The target was the HD domain-containing protein from Lachnobacterium bovis.

Target sequence: MYEVALEIATEAHKGQKDDAGKDYINHPLKVASLCKNKKAKIVALLHDTIEDTFVTKEYLLEKKISSDIVEAVVLVTKEKGYDPVEYFTRIKNNPIAKEVKLADLTHNSDLSRIDNPNEHQINRVAKYKKQMAFLKDEIKTL

Starting minibinder sequence: GLSPEEKREKAKERLKDLLKYAVPEIFKAAKEIKELGIYMIENGASDDDKKYFKKLVDKFKRAVNNFIDAALDFVANQ

Computed backbone of the complex, before any changes:
């Protein structure tokens, strides 16, 4: 299943670039490397496919991705106008989605990747750390 | 490494998947681009509207390019 998910994510993100101009597939791969659970690694590979590409829940099910993995991918997908509190609460209550989102936030919070982070980047990292604390039950409200 | 037959079958499966699952989403995105474009022309564009429109157009462009690539790959491996 991991190999199928990697093929899907690689095809889906083809031509997409990150902020440094590198192939976007490197981000899902990095997030997967930070996950320990086998299903979380698969969700990490797919976690931006519905959000950023034309991959759908129905396509993933047709490709034999298990329903619990598809559910977790859907949970970590942001829709236009989403409520952040509801979004992070639902993720916190799904162990697979939670592990993936913590890994995603960990990767995005790594300021050592940036030589001279600007104020917007620093403020985003502070926000991400608050979101991680919420997911870990270290704080009760966002 | 893939044999010519393996390349042919992979190209067929890729194109079949895109025809079934990606093409409908491309049409949905085109409709959304049209609707938001008309809205912004008639009502002005907020910063959030502009960001979303750019994201949607970029997503559309990548999907069309991916479909074209798959179609050309299919022909090349028949």
């Amino acid at each position: 299943m991991y190999e199928v998910a990697l093929e899907i994510a690689t095809e889906a993100h083809k031509g997409q670039k990150d902020d440094a101009g590198k192939d976007y597939i490197n981000h899902p791969l990095k997030v997967a490397s930070l996950c320990k659970n086998k299903k979380a690694k698969i969700v990490a590979l797919l976690h931006d496919t519905i959000e950023d590409t034309f991959v759908t829940k129905e396509y993933l099910l047709e490709k034999k991705i298990s329903s619990d993995i598809v559910e977790a991918v859907v949970l970590v997908t942001k829709e236009k106008g989403y409520d952040p509190v509801e979004y992070f609460t639902r993720i916190k209550n799904n162990p697979i989605a939670k592990e993936v989102k913590l890994a995603d936030l960990t990767h995005n919070s790594d300021l050592s990747r940036i030589d001279n982070p600007n104020e917007h980047q620093i403020n985003r990292v502070a926000k991400y750390k608050k979101q991680m604390a919420f997911l870990k039950d270290e704080i009760k409200t966002l | 490494g893939l044999s010519p037959e393996e390349k042919r079958e992979k190209a067929k499966e890729r194109l079949k998947d895109l025809l079934k699952y990606a093409v409908p989403e491309i049409f949905k995105a085109a409709k959304e681009i049209k609707e938001l474009g008309i809205y912004m022309i008639e009502n002005g564009a907020s910063d959030d509207d502009k960001k979303y429109f750019k994201k949607l157009v970029d997503k559309f462009k990548r999907a069309v390019n991916n479909f074209i690539d798959a179609a050309l790959d299919f022909v090349a491996n028949q």

All structures and binding outcomes described here were predicted by computation, and none was measured.

The first variant combined K59→E and R62→Q in the binder's second helix, and predicted affinity fell sharply. In the starting design, K59 lay against target D52, T53 and F54 and hydrogen-bonded to the T53 backbone, while binder R62 rested on target Q16 and bonded to the D52 backbone. The variant could not be placed reliably. Removing two positive charges and adding a negative one beside an acidic loop probably hurt, though neither edit was isolated.

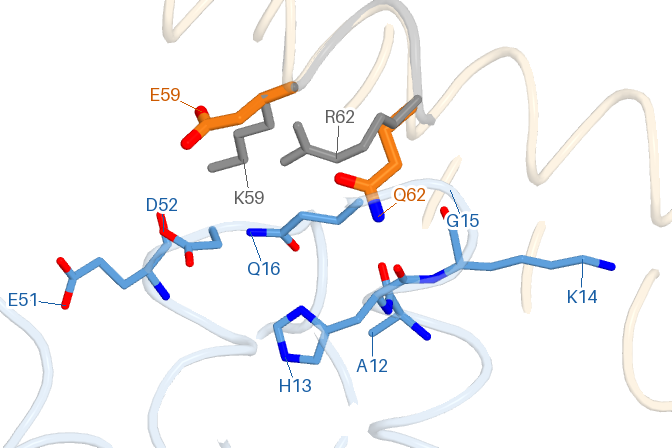
K59→E and R62→Q laid onto the earlier pose near target Q16, E51 and D52, with old side chains gray, new ones orange and target residues blue. These views use one predicted model apiece and draw its polar contacts as dashes; some don't hold up in repeat predictions, and the text doesn't count them.

Y21→F with Y52→E was predicted to be tolerated, with no gain over the starting design. Without its hydroxyl, binder residue 21 lost a hydrogen bond to target E62, but the ring still lay against Y59 and E62 and also met E58. Binder E52 only grazed target K80, where the tyrosine had rested. Neither the hydrogen bond nor that packing seemed essential.

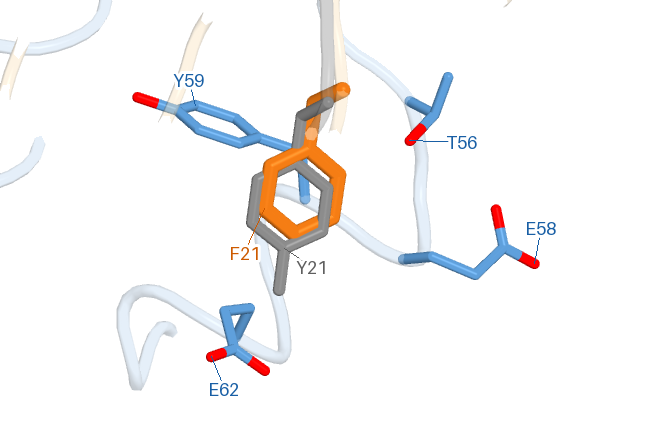
Y21→F beside target E58, Y59 and E62.

Pairing A30→P with D69→E left predicted affinity about level. Binder position 30 had no lasting contact with the target as either residue, and E69 kept the aspartate's salt bridge to target K14. The hydrogen bond from binder N66 to target E11 disappeared. Proline usually strains a helix, but no net cost showed here.

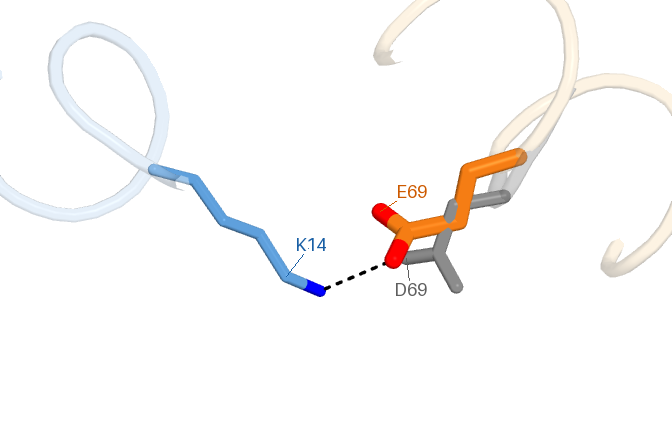
D69→E next to target K14.

F60→I, made alone, was tolerated in silico. The binder's phenylalanine had only brushed target F54, and isoleucine made no consistent contact, so there was apparently little to lose. Binder N66 again gave up its bond to target E11.

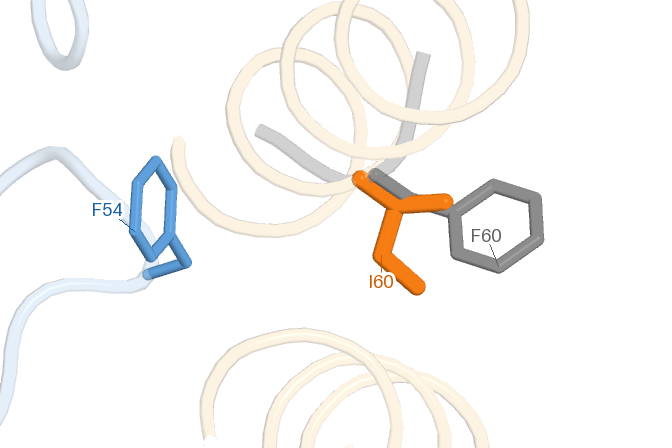
F60→I near target F54.

A variant carrying I26→T and D69→E performed much like the starting design in silico. Binder T26 sat against target F54 as isoleucine had, suggesting that a smaller branched side chain sufficed. Binder E69 held the salt bridge to target K14 and also lay along its side chain.

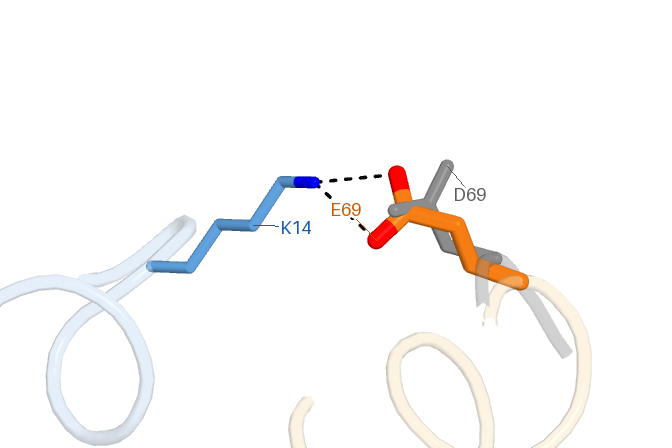
D69→E shown with target K14.

E25→D made no appreciable difference to predicted affinity. The shorter acid still touched target F54 but no longer reached T56. Elsewhere, binder K20 gained a salt bridge to target E62, while binder D17 came close to that same negative charge, and binder K59 and N66 lost their hydrogen bonds. These shifts may have offset one another.

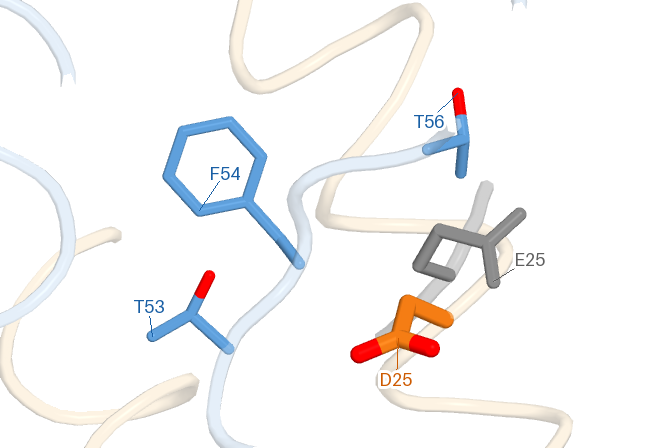
E25→D beside target T53, F54 and T56.

Together, D17→Y and K59→S were predicted to be severely damaging. Binder D17 had rested on target Y59 and formed a salt bridge with K63, which tyrosine cannot do. Serine was probably too short to replace the lysine along target residues 52 to 54. No dependable complex emerged to show the new contacts, and either edit could have been responsible.

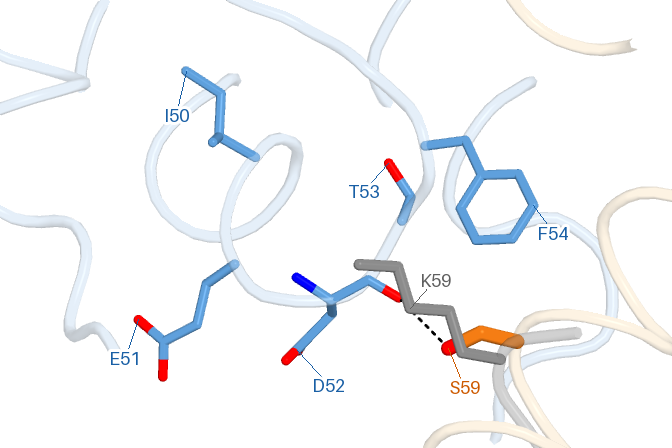
K59→S by the target loop from I50 to F54.

On its own, D69→E was predicted to be neutral. The salt bridge to target K14 survived, and the bond from binder N66 to target E11 was lost. This agreed with both earlier pairings and suggested that the flexible target lysine could accommodate either length of acid.

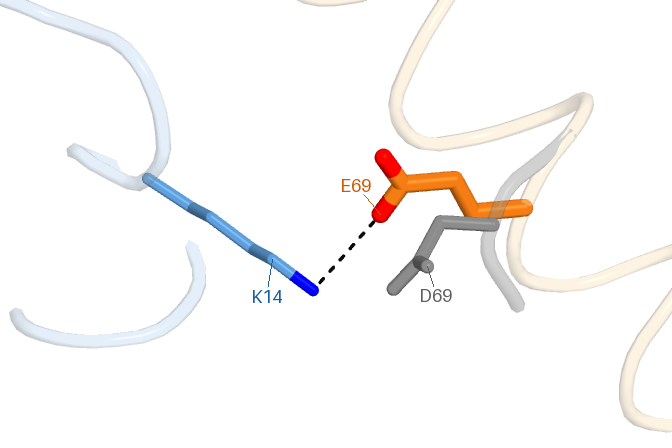
The single edit D69→E with target K14.

The variant with D17→R and Y52→E underperformed the starting design in silico. Its placement was uncertain, but arginine put a positive charge where aspartate had paired with target K63, and glutamate removed the ring that had rested on target K80. Because Y52→E had been tolerated in another pairing, the charge reversal was the likelier cause.

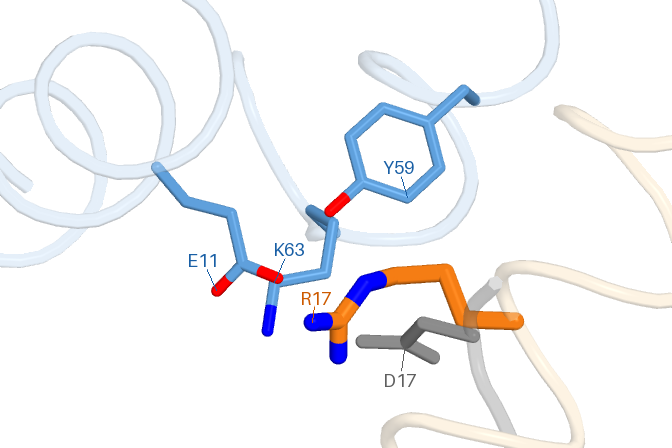
D17→R near target E11, Y59 and K63.

With A63→R, predicted affinity fell. The binder's small alanine had sat directly against target F54, and the arginine variant had no well-defined binding arrangement. A long, charged side chain probably did not fit so close to the ring.

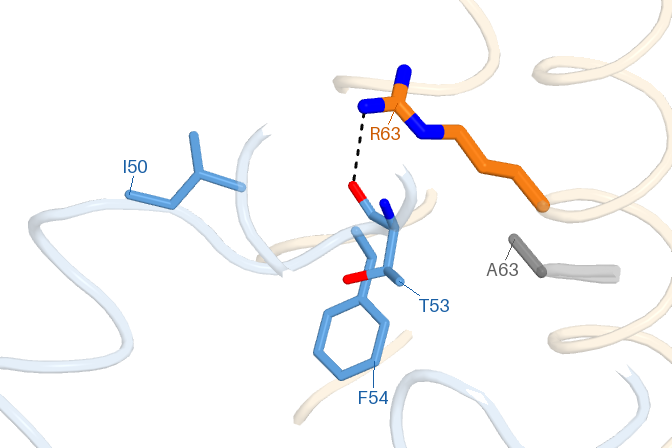
A63→R beside target I50, T53 and F54.

R14→E plus D17→E was predicted to be damaging. Binder R14 had formed a salt bridge with target E11, despite lying near the positive target K14, and binder D17 had paired with target K63. The new contacts could not be established. Setting an acid against E11 plausibly turned attraction into repulsion, although the longer acid at binder position 17 may also have contributed.

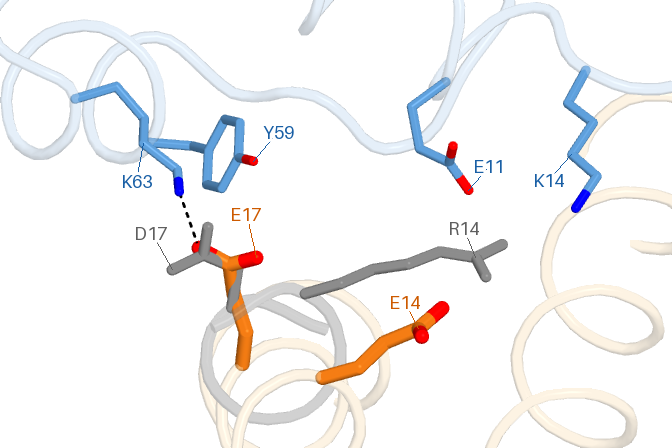
R14→E and D17→E with target E11, K14, Y59 and K63.

A22→V, in the binder's first helix, was predicted to be advantageous. Alanine had made no persistent contact, whereas valine just reached target F54. Meanwhile, binder D17 slipped off target Y59, and binder Y21 and K59 lost their hydrogen bonds to target E62 and the T53 backbone. Extra hydrophobic bulk near F54 may have helped, but the contacts did not fully explain the gain. This variant became the best design so far.

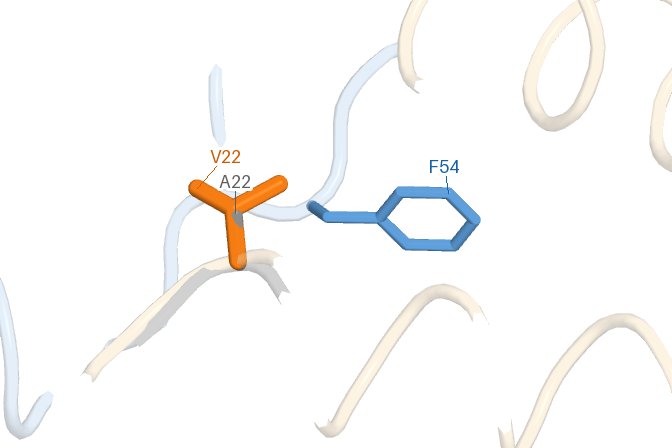
A22→V next to target F54.

R62→K, made on that design, caused a steep fall in predicted affinity. The arginine had lain against target Q16 and hydrogen-bonded to the backbone of target D52, and with lysine no convincing complex was found. Since the charge was unchanged, the position probably depended on arginine's reach and its flat guanidinium group, which can pack and donate hydrogen bonds at once.

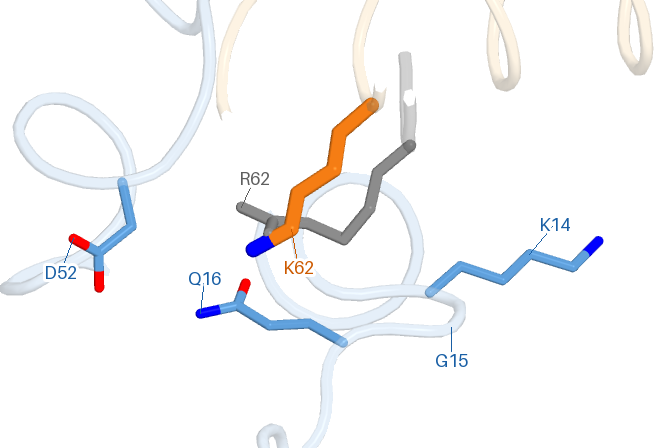
R62→K among target K14, G15, Q16 and D52.

When L18→Y and E25→K were made together, predicted affinity rose greatly. Binder L18 had scarcely reached target E11, but tyrosine lay against it and formed a hydrogen bond. Binder K25 kept the contact with target F54 and lost that with T56. Binder D17 regained target Y59, now with a hydrogen bond, and binder N66 switched its bond from target E11 to the K14 backbone.

The tyrosine's new bond may have helped, as may the removal of an acid near the target loop containing E51 and D52, but their shares could not be separated. Both edits joined V22 in the best design so far.

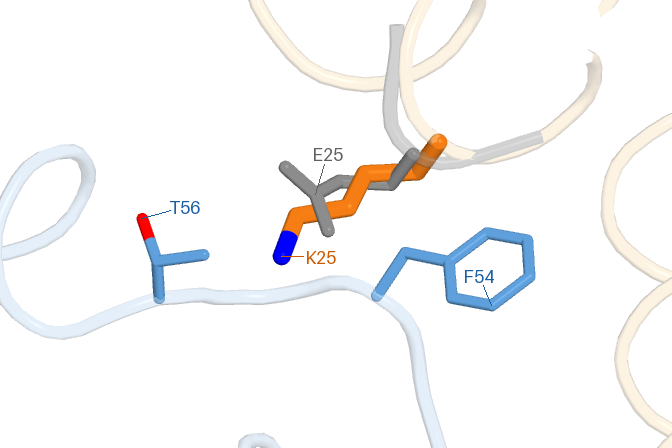
E25→K beside target F54 and T56.

The next variant, Y21→F with K25→Y, outperformed that design in silico. Binder F21 added target F54 to its contacts with Y59 and E62, and binder Y25 covered T53 as well as F54. Binder V22 now settled against F54, K20 formed a salt bridge with target E62, and K59 bonded to the target E51 backbone. Binder D17 lost its contacts with target Y59, and binder A29 left F54.

A hydrophobic cluster around F54 was a plausible source of the gain. Y21→F had been neutral in an earlier pair, but on a different background, so neither edit could take sole credit. Both were kept in the new best design so far.

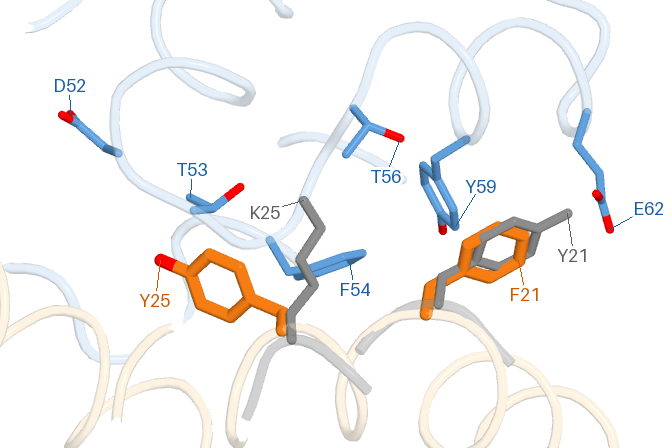
Y21→F and K25→Y with target T53, F54, Y59 and E62.

Predicted affinity dropped with V22→A and Y25→H. Binder A22 still touched target F54, H25 still met T53 and F54, and binder D17, Y18 and F21 even gained contacts, so the contact pattern did not account for the decline. The smaller side chains may have buried F54 less effectively, which would fit the earlier benefit of valine alone.

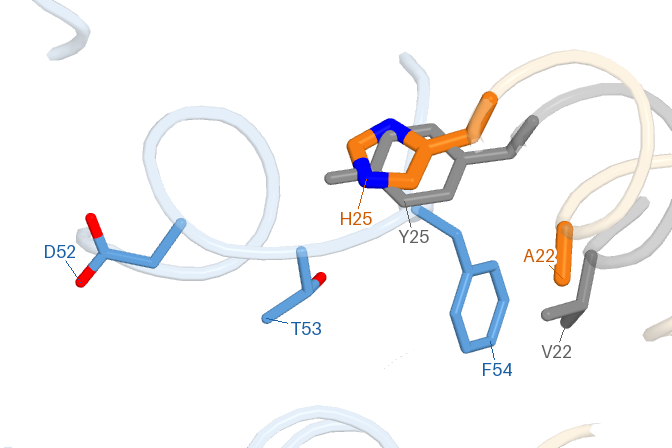
V22→A and Y25→H near target D52, T53 and F54.

Y25→E combined with Y52→E was predicted to be strongly damaging. Binder E25 touched target F54 and T56 instead of T53 and F54, binder F21 lost F54, and binder K59 lost its bond to the target E51 backbone. A new salt bridge from binder E52 to target K80 did not compensate, nor did restored contacts at binder D17 and A29. Exchanging a ring for an acid near the acidic loop probably loosened the cluster around F54, although a cost from Y52→E could not be excluded.

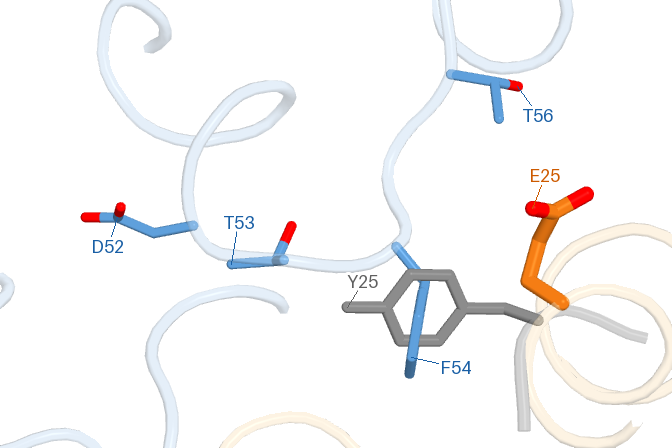
Y25→E beside target D52, T53, F54 and T56.

A variant with F21→I and K59→R underperformed the best design so far in silico. Binder I21 retained target F54 and Y59 but no longer reached E62. Binder R59 preserved the lysine's contacts with target E51 and D52 and added a salt bridge to D52. Losing the broad aromatic surface may have outweighed that bridge, or the bulkier arginine may itself have fitted less well.

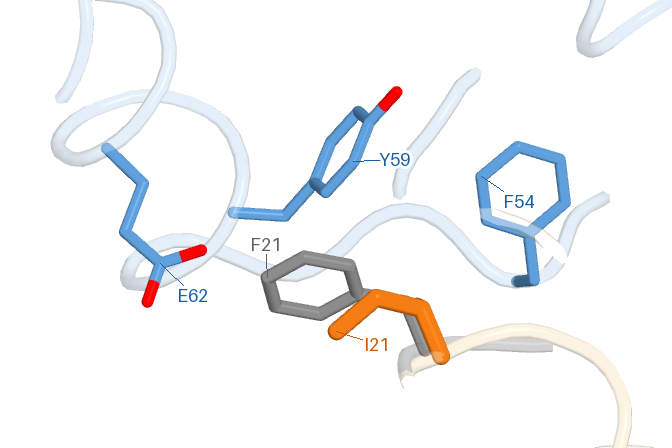
F21→I among target F54, Y59 and E62.

The best design overall carried L18→Y, Y21→F, A22→V and E25→Y, all in the first helix. Its predicted affinity was far above that of the starting design, and its interface was modelled with confidence.

Final sequence: GLSPEEKREKAKERLKDYLKFVVPYIFKAAKEIKELGIYMIENGASDDDKKYFKKLVDKFKRAVNNFIDAALDFVANQ

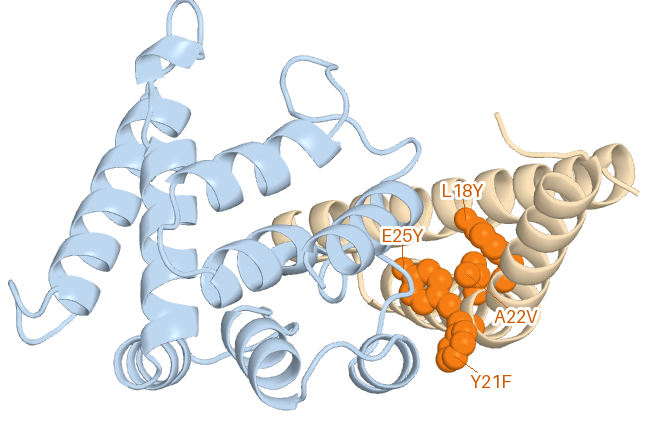
The whole final complex, with the target pale blue, the binder pale orange and side chains that differ from the start as orange spheres.

For this target, the predictions favored a binder that surrounded target F54 with hydrophobic and aromatic side chains: phenylalanine at 21, valine at 22 and tyrosine at 25. They also favored tyrosine at binder position 18, within hydrogen-bonding reach of target E11. Of these, only the valine's benefit was shown in isolation.

Around that cluster, the preferred design used R62 to span target G15, Q16 and the D52 backbone, and K59 to meet target E51 and D52. Its salt bridges ran from binder R14 to target E11, binder D17 to target K63, binder K20 to target E62, and binder D69 to target K14, where glutamate served equally well. Binder N66 bonded to the backbone of that same target lysine.

The clearest things to avoid were lysine at binder position 62 and arginine in place of the small alanine at 63. Paired edits also argued against reversing the charges at binder positions 14 and 17, replacing K59, or trading the rings at 21 and 25 for smaller or acidic side chains. An added salt bridge did not raise predicted affinity in variants that also gave up one of those rings.